Target, the flagellar biosynthesis regulator FlaF from Methylobacterium: MSYALNAYARTSRSVMTPREAEAAVLTKAAQRLQIVRDDWANQTAELVPALNFNQKLWTILATASTEQDSPLPPEMKQSMVNLATFVFRRSIETMAEPAPEKLTAIININLNLAAGLSGR

Starting binder, a 63-residue minibinder: MTREEMIEEFRYMLKEEGYSKDDAELIIALLKTLSDDQLLEAFKQARKQFRIYLKQKKKKKKQ

Predicted complex (target, then binder):
Amino acid sequence: MSYALNAYARTSRSVMTPREAEAAVLTKAAQRLQIVRDDWANQTAELVPALNFNQKLWTILATASTEQDSPLPPEMKQSMVNLATFVFRRSIETMAEPAPEKLTAIININLNLAAGLSGR
Amino acid sequence: MTREEMIEEFRYMLKEEGYSKDDAELIIALLKTLSDDQLLEAFKQARKQFRIYLKQKKKKKKQ
Repeated sequence: MSYALNAYARTSRSVMTPREAEAAVLTKAAQRLQIVRDDWANQTAELVPALNFNQKLWTILATASTEQDSPLPPEMKQSMVNLATFVFRRSIETMAEPAPEKLTAIININLNLAAGLSGR
Repeated sequence: MTREEMIEEFRYMLKEEGYSKDDAELIIALLKTLSDDQLLEAFKQARKQFRIYLKQKKKKKKQ
């Protein structure tokens, strides 16, 4: 189904755009959170560091989405701010009352955005 | 402050906040894609957050 898009992305990887860099970091943050969620009993000490890494990432992404040279439509820029707000709120809630299922929404937001930035 | 000076201070702050070298370099790579104005704004916000982090870290050591 989407194998042609994957081949296109591989062909273009020799020139990393800002969106490709954003997608790579979003994916890394999501993978780190996936490990915490899926190995919960052994990963309690990594929960806060993994959430903090993702929060740092989203702060930068929100700042970058307001750049004048961004080609994103205004409603998509607003969606980026809305997503960052949710990620921050859910991250605080999860630090206050840890539960592995609370990570799933954050993980999915990261992976969906990463796919949208790299795959269009 | 130059872009390079801000990047090095970012690297220092990330290390002090406990990020691994690999994670810090991923964040640095993202920061390098920002314009001068956006990098400056991100840097100002990071310094504010870093000062809060240091105060909270000192409180935990005392307790």

The site on FlaF was mostly helical, running from Pro18 to Arg32 and from Asn52 to Ala64, with an adjoining loop that carried Glu67 and Asp69. The binder's second helix lay across it, with further contacts from the first and third helices and the connecting loops. All complexes were modelled, so the structures and binding outcomes here are predictions rather than measurements. Each mutant carried one edit to the template, the best binder up to that point.

The p.Glu17Gln mutant scored below the template and was dropped. In the binder's first helix, Glu17 had formed a salt bridge with target Lys56. Glutamine has a similar shape but no charge, which may have mattered, although the mutant could not be placed reliably on the target.

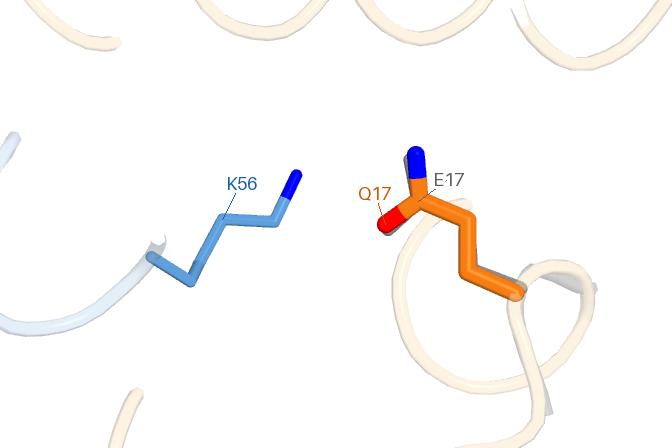
The p.Glu17Gln mutant overlaid on the template's pose near target Lys56, with the old side chain gray, the new one orange and target residues blue. Only one of the repeated predictions is pictured each time, with dashes for its possible hydrogen bonds; only those that persist from model to model count as bonds in the text.

With p.Thr33Val, the modelled interface improved greatly, and the mutant became the template. Near the end of the second helix, threonine had rested against target Pro18, whereas valine reached both Pro18 and Ala21. Replacing a hydroxyl with a methyl probably suited this nonpolar patch without adding bulk. Binder Leu30 also gained contact with target Val25.

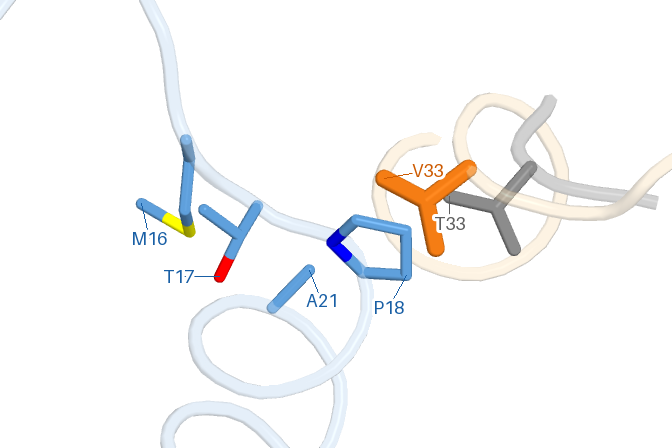
The p.Thr33Val edit beside target Met16, Thr17, Pro18 and Ala21.

The p.Leu30Asn mutant was predicted to bind far more weakly and was discarded. Leu30, in the second helix, had been nestled among target Glu22, Val25, Ile60 and Leu61. The mutant gave no dependable binding mode, plausibly because a short polar amide was a poor match for these largely hydrophobic surroundings.

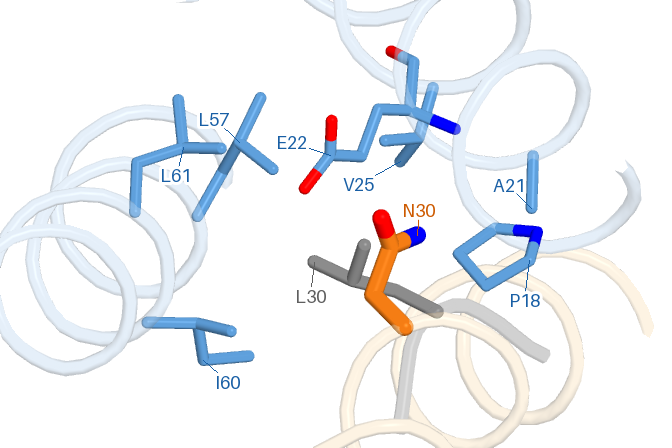
The p.Leu30Asn edit among target Pro18, Ala21, Glu22, Val25, Leu57, Ile60 and Leu61.

One helical turn earlier, p.Leu26Asp scored far above the template and replaced it. Leucine had lain against target Lys28 and Phe53. Aspartate kept both contacts and added a salt bridge to Lys28. The pairing of opposite charges may have contributed, though this comparison alone did not show that charge was required.

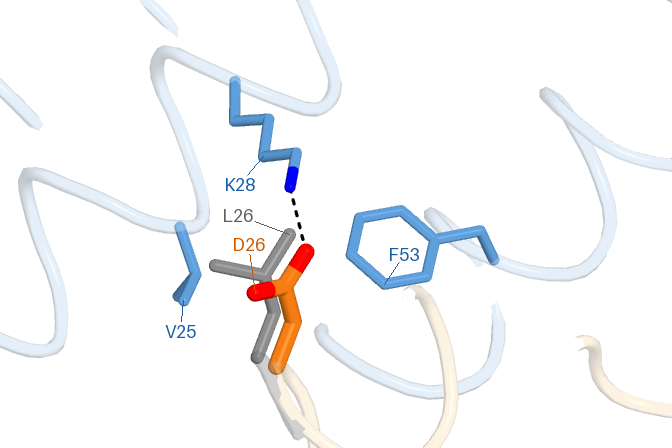
The p.Leu26Asp edit with target Val25, Lys28 and Phe53.

The p.Phe10Tyr mutant was predicted to bind more tightly and became the next template. Phe10, in the first helix, had made no consistent target contact, and tyrosine only grazed target Lys56 and Ile60. Elsewhere, binder Gln45 met target Thr59, while the salt bridge from binder Glu17 to Lys56 disappeared, so that bridge was evidently not indispensable. These small shifts did not clearly explain the gain.

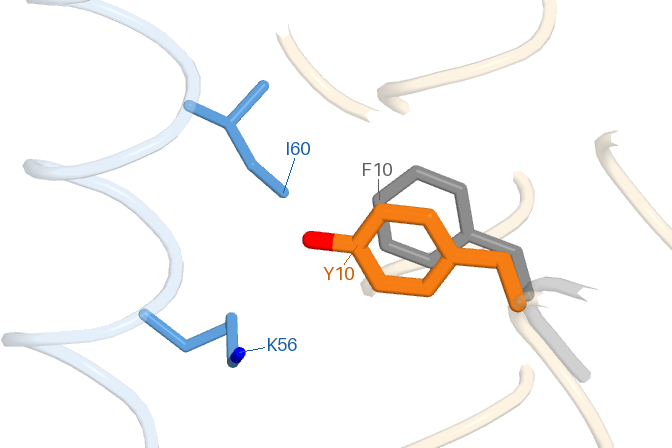
The p.Phe10Tyr edit near target Lys56 and Ile60.

After p.Ser35Phe, the modelled interface deteriorated sharply, and the edit was dropped. Ser35, in the loop between the second and third helices, had only brushed target Asp69. Phenylalanine made fuller contact, but a large nonpolar ring was probably an unsuitable neighbour for a carboxylate.

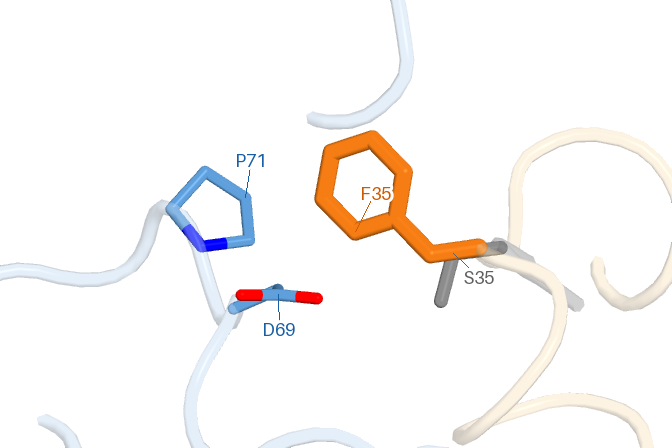
The p.Ser35Phe edit beside target Asp69 and Pro71.

The p.Asp22Glu mutant scored level with the template, which stayed in place. Neither acid at this position in the binder's second helix engaged the target consistently, so the extra methylene apparently had little to act on.

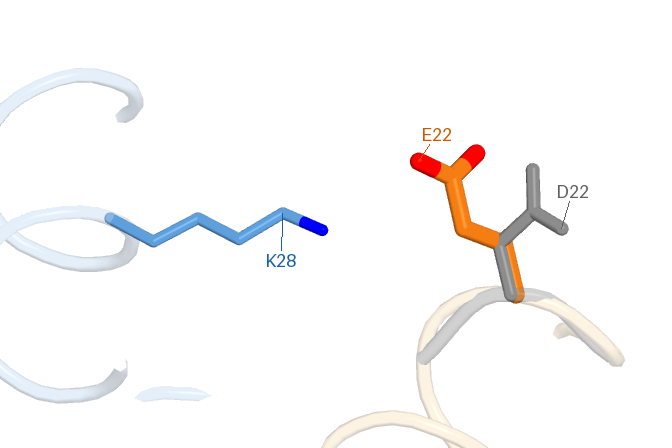
The p.Asp22Glu edit with target Lys28.

With p.Gln38Gly, the binder was predicted to bind more weakly, and the edit was not kept. From the third helix, Gln38 had hydrogen-bonded to the backbone of target Ala64 and leaned against Ala64 and Glu67. Glycine retained only a faint contact with Glu67. Losing the bond and the packing probably accounted for the decline, and glycine also tends to destabilize helices.

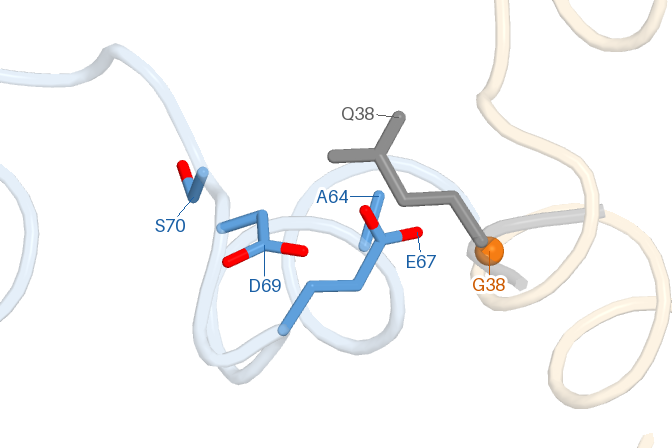
The p.Gln38Gly edit near target Ala64, Glu67, Asp69 and Ser70.

The p.Val33Phe mutant scored far below the template and was set aside. Like valine, phenylalanine touched target Pro18 and Ala21, but binder Leu30 lost its contact with target Leu61, and binder Gln38 its packing with target Ala64. The larger ring may have levered neighbouring parts of the binder away, suggesting that this patch favored a compact nonpolar group.

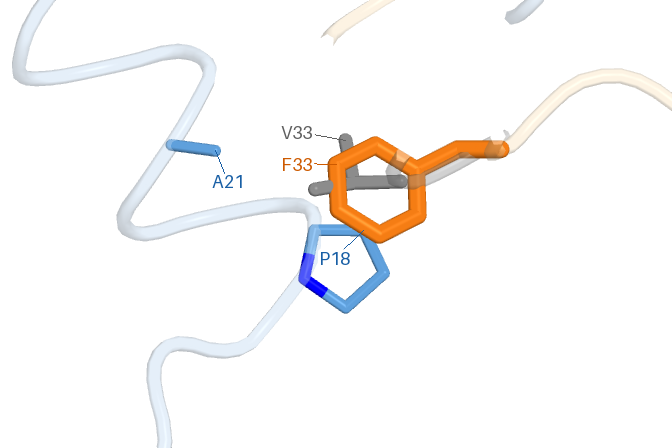
The p.Val33Phe edit against target Pro18 and Ala21.

The p.Asp26Ile edit left the modelled interface about as good as before, and aspartate was retained. Isoleucine gave up the salt bridge to target Lys28, kept contact with Lys28 and Phe53, and added Val25. Hydrophobic packing may have compensated for the lost charge pair. The position therefore did not need an acid, and the contacts left it unclear why leucine had fared so much worse.

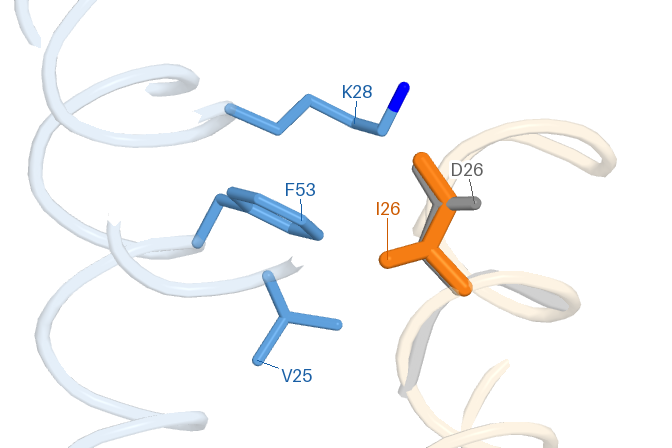
The p.Asp26Ile edit with target Val25, Lys28 and Phe53.

The p.Leu30Tyr mutant was predicted to bind about as tightly as the template and was not adopted. Leucine had contacted target Glu22, Val25, Leu57, Ile60 and Leu61. Tyrosine lost the two leucines but reached Ala21 and hydrogen-bonded to Glu22. Unlike asparagine, it offered a broad nonpolar surface along with its polar group, which probably explained why it was tolerated.

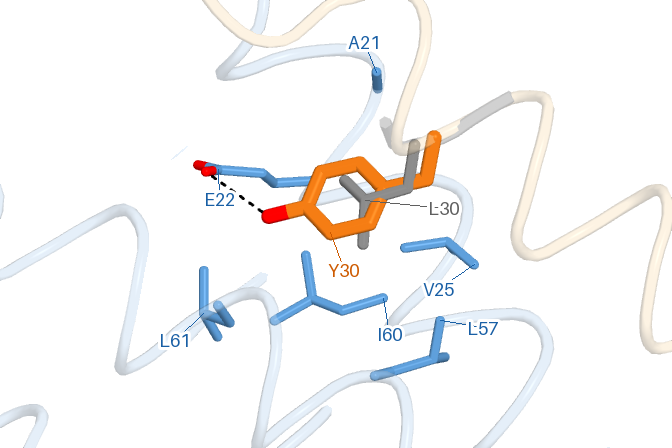
The p.Leu30Tyr edit among target Ala21, Glu22, Val25, Leu57, Ile60 and Leu61.

The charge reversal p.Lys60Glu scored much the same as the template, which was unchanged. This position lay late in the binder's third helix, and neither side chain made lasting contact with FlaF. The salt bridge between binder Glu17 and target Lys56 reappeared without evident benefit.

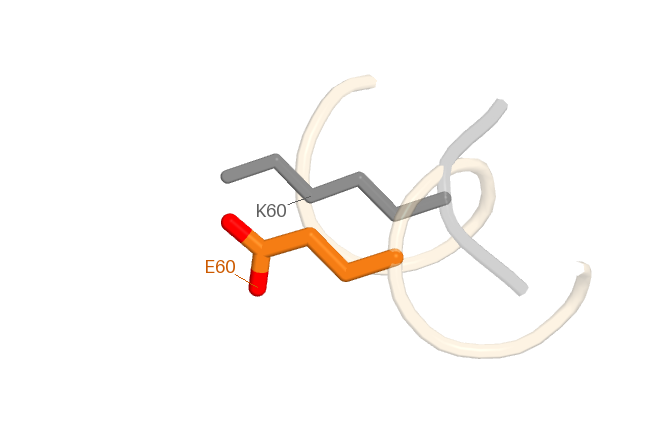
The p.Lys60Glu edit, with no target residue near enough to draw.

With p.Glu41Tyr, the modelled interface deteriorated greatly, and the mutant was discarded. Glu41, in the third helix, had sat against target Glu67 despite their shared negative charge. Tyrosine contacted target Thr63 instead, and binder Gln45 parted from target Thr59. Any relief of repulsion was apparently outweighed, perhaps because the ring disturbed the seating of the helix.

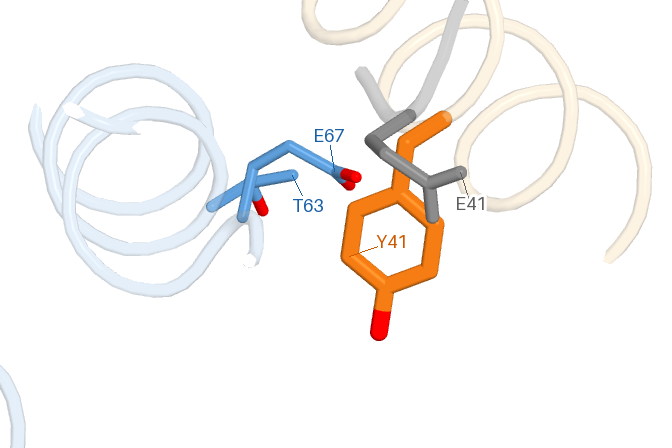
The p.Glu41Tyr edit beside target Thr63 and Glu67.

The p.Gln38Ile mutant was predicted to bind much more weakly and was dropped. Isoleucine still lay against target Ala64 and Glu67 but could not reproduce glutamine's hydrogen bond to the Ala64 backbone. Binder Gln45 also lost target Thr59. Nonpolar packing alone appeared to be a poor substitute for the amide.

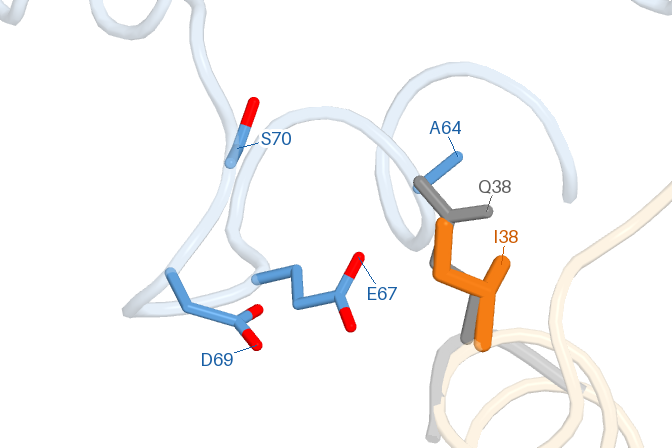
The p.Gln38Ile edit near target Ala64, Glu67, Asp69 and Ser70.

At the same position, p.Gln38Tyr scored well below the template and was rejected. No trustworthy arrangement of the complex emerged, so new contacts could not be assessed. Together with glycine and isoleucine, the result suggested that glutamine's slender, flexible shape and its amide both suited the space beside target Ala64.

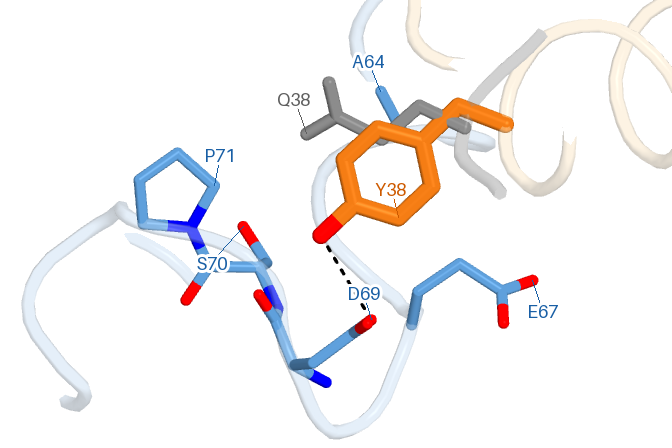
The p.Gln38Tyr edit with target Ala64, Glu67, Asp69, Ser70 and Pro71.

The p.Asp37Leu mutant scored on a par with the template and was not carried forward. Early in the third helix, Asp37 had touched target Glu67 and lain close to the negative charges of both Glu67 and Asp69. Leucine removed that repulsion and contacted Asp69, while binder Gln45 lost target Thr59. Either the repulsion was mild or the changes offset each other.

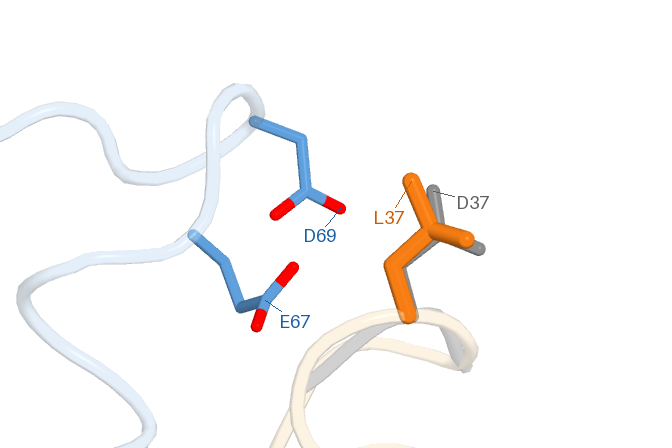
The p.Asp37Leu edit beside target Glu67 and Asp69.

With p.Gln45Leu, predicted binding was essentially unchanged, and glutamine stayed. Both side chains rested on target Thr59 from the third helix, suggesting that this contact did not depend on the amide.

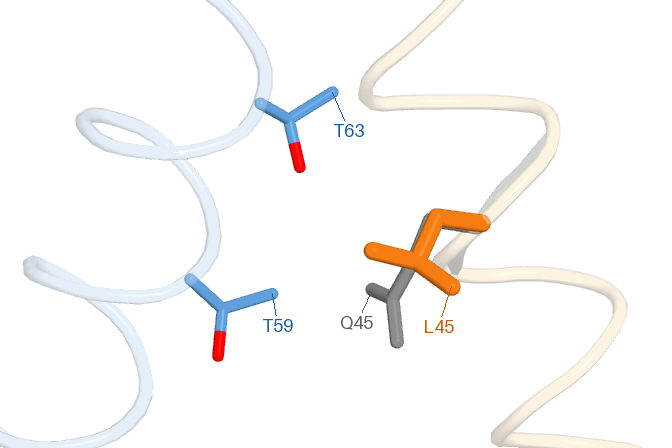
The p.Gln45Leu edit with target Thr59 and Thr63.

The p.Ser35Thr mutant scored about even with the template and was not kept. Threonine turned serine's glancing contact with target Asp69 into a hydrogen bond, with no evident gain, perhaps because water competes for such bonds at the edge of an interface. Unlike phenylalanine, a second small hydroxyl-bearing residue was tolerated in this loop.

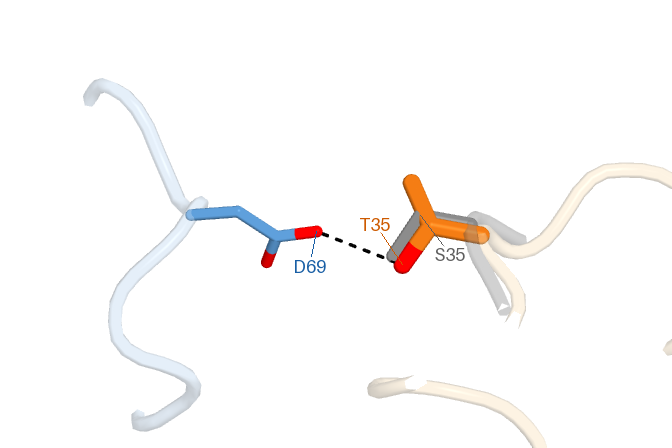
The p.Ser35Thr edit beside target Asp69.

The best design combined p.Thr33Val, p.Leu26Asp and p.Phe10Tyr. It scored far above the starting binder, and its interface was modelled with confidence.

Final binder: MTREEMIEEYRYMLKEEGYSKDDAEDIIALLKVLSDDQLLEAFKQARKQFRIYLKQKKKKKKQ

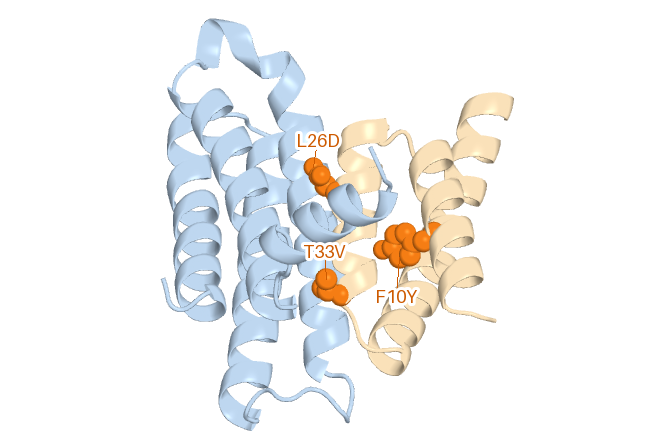
The final complex, with the target pale blue, the binder pale orange and the side chains that differ from the start as orange spheres.

Overall, the predictions favored a hydrophobic centre on the binder's second helix: leucine or tyrosine at position 30 facing target Val25 and Ile60, and a compact valine at 33 against target Pro18 and Ala21. Position 26 accepted either aspartate, paired with target Lys28, or isoleucine. Outside that helix, the models favored glutamine at 38 for its bond to the target's Ala64 backbone, tyrosine over phenylalanine at 10, and a small polar residue at 35. Binder Tyr19, Asp23, Ile27 and Leu31 also contributed contacts, including a salt bridge from Asp23 to target Arg32, but were never varied. Binder positions 22, 37, 45 and 60 tolerated the single alternative tried at each. The predictions argued against asparagine at 30, glutamine at 17, glycine or isoleucine at 38, and aromatic rings at 33, 35, 38 or 41.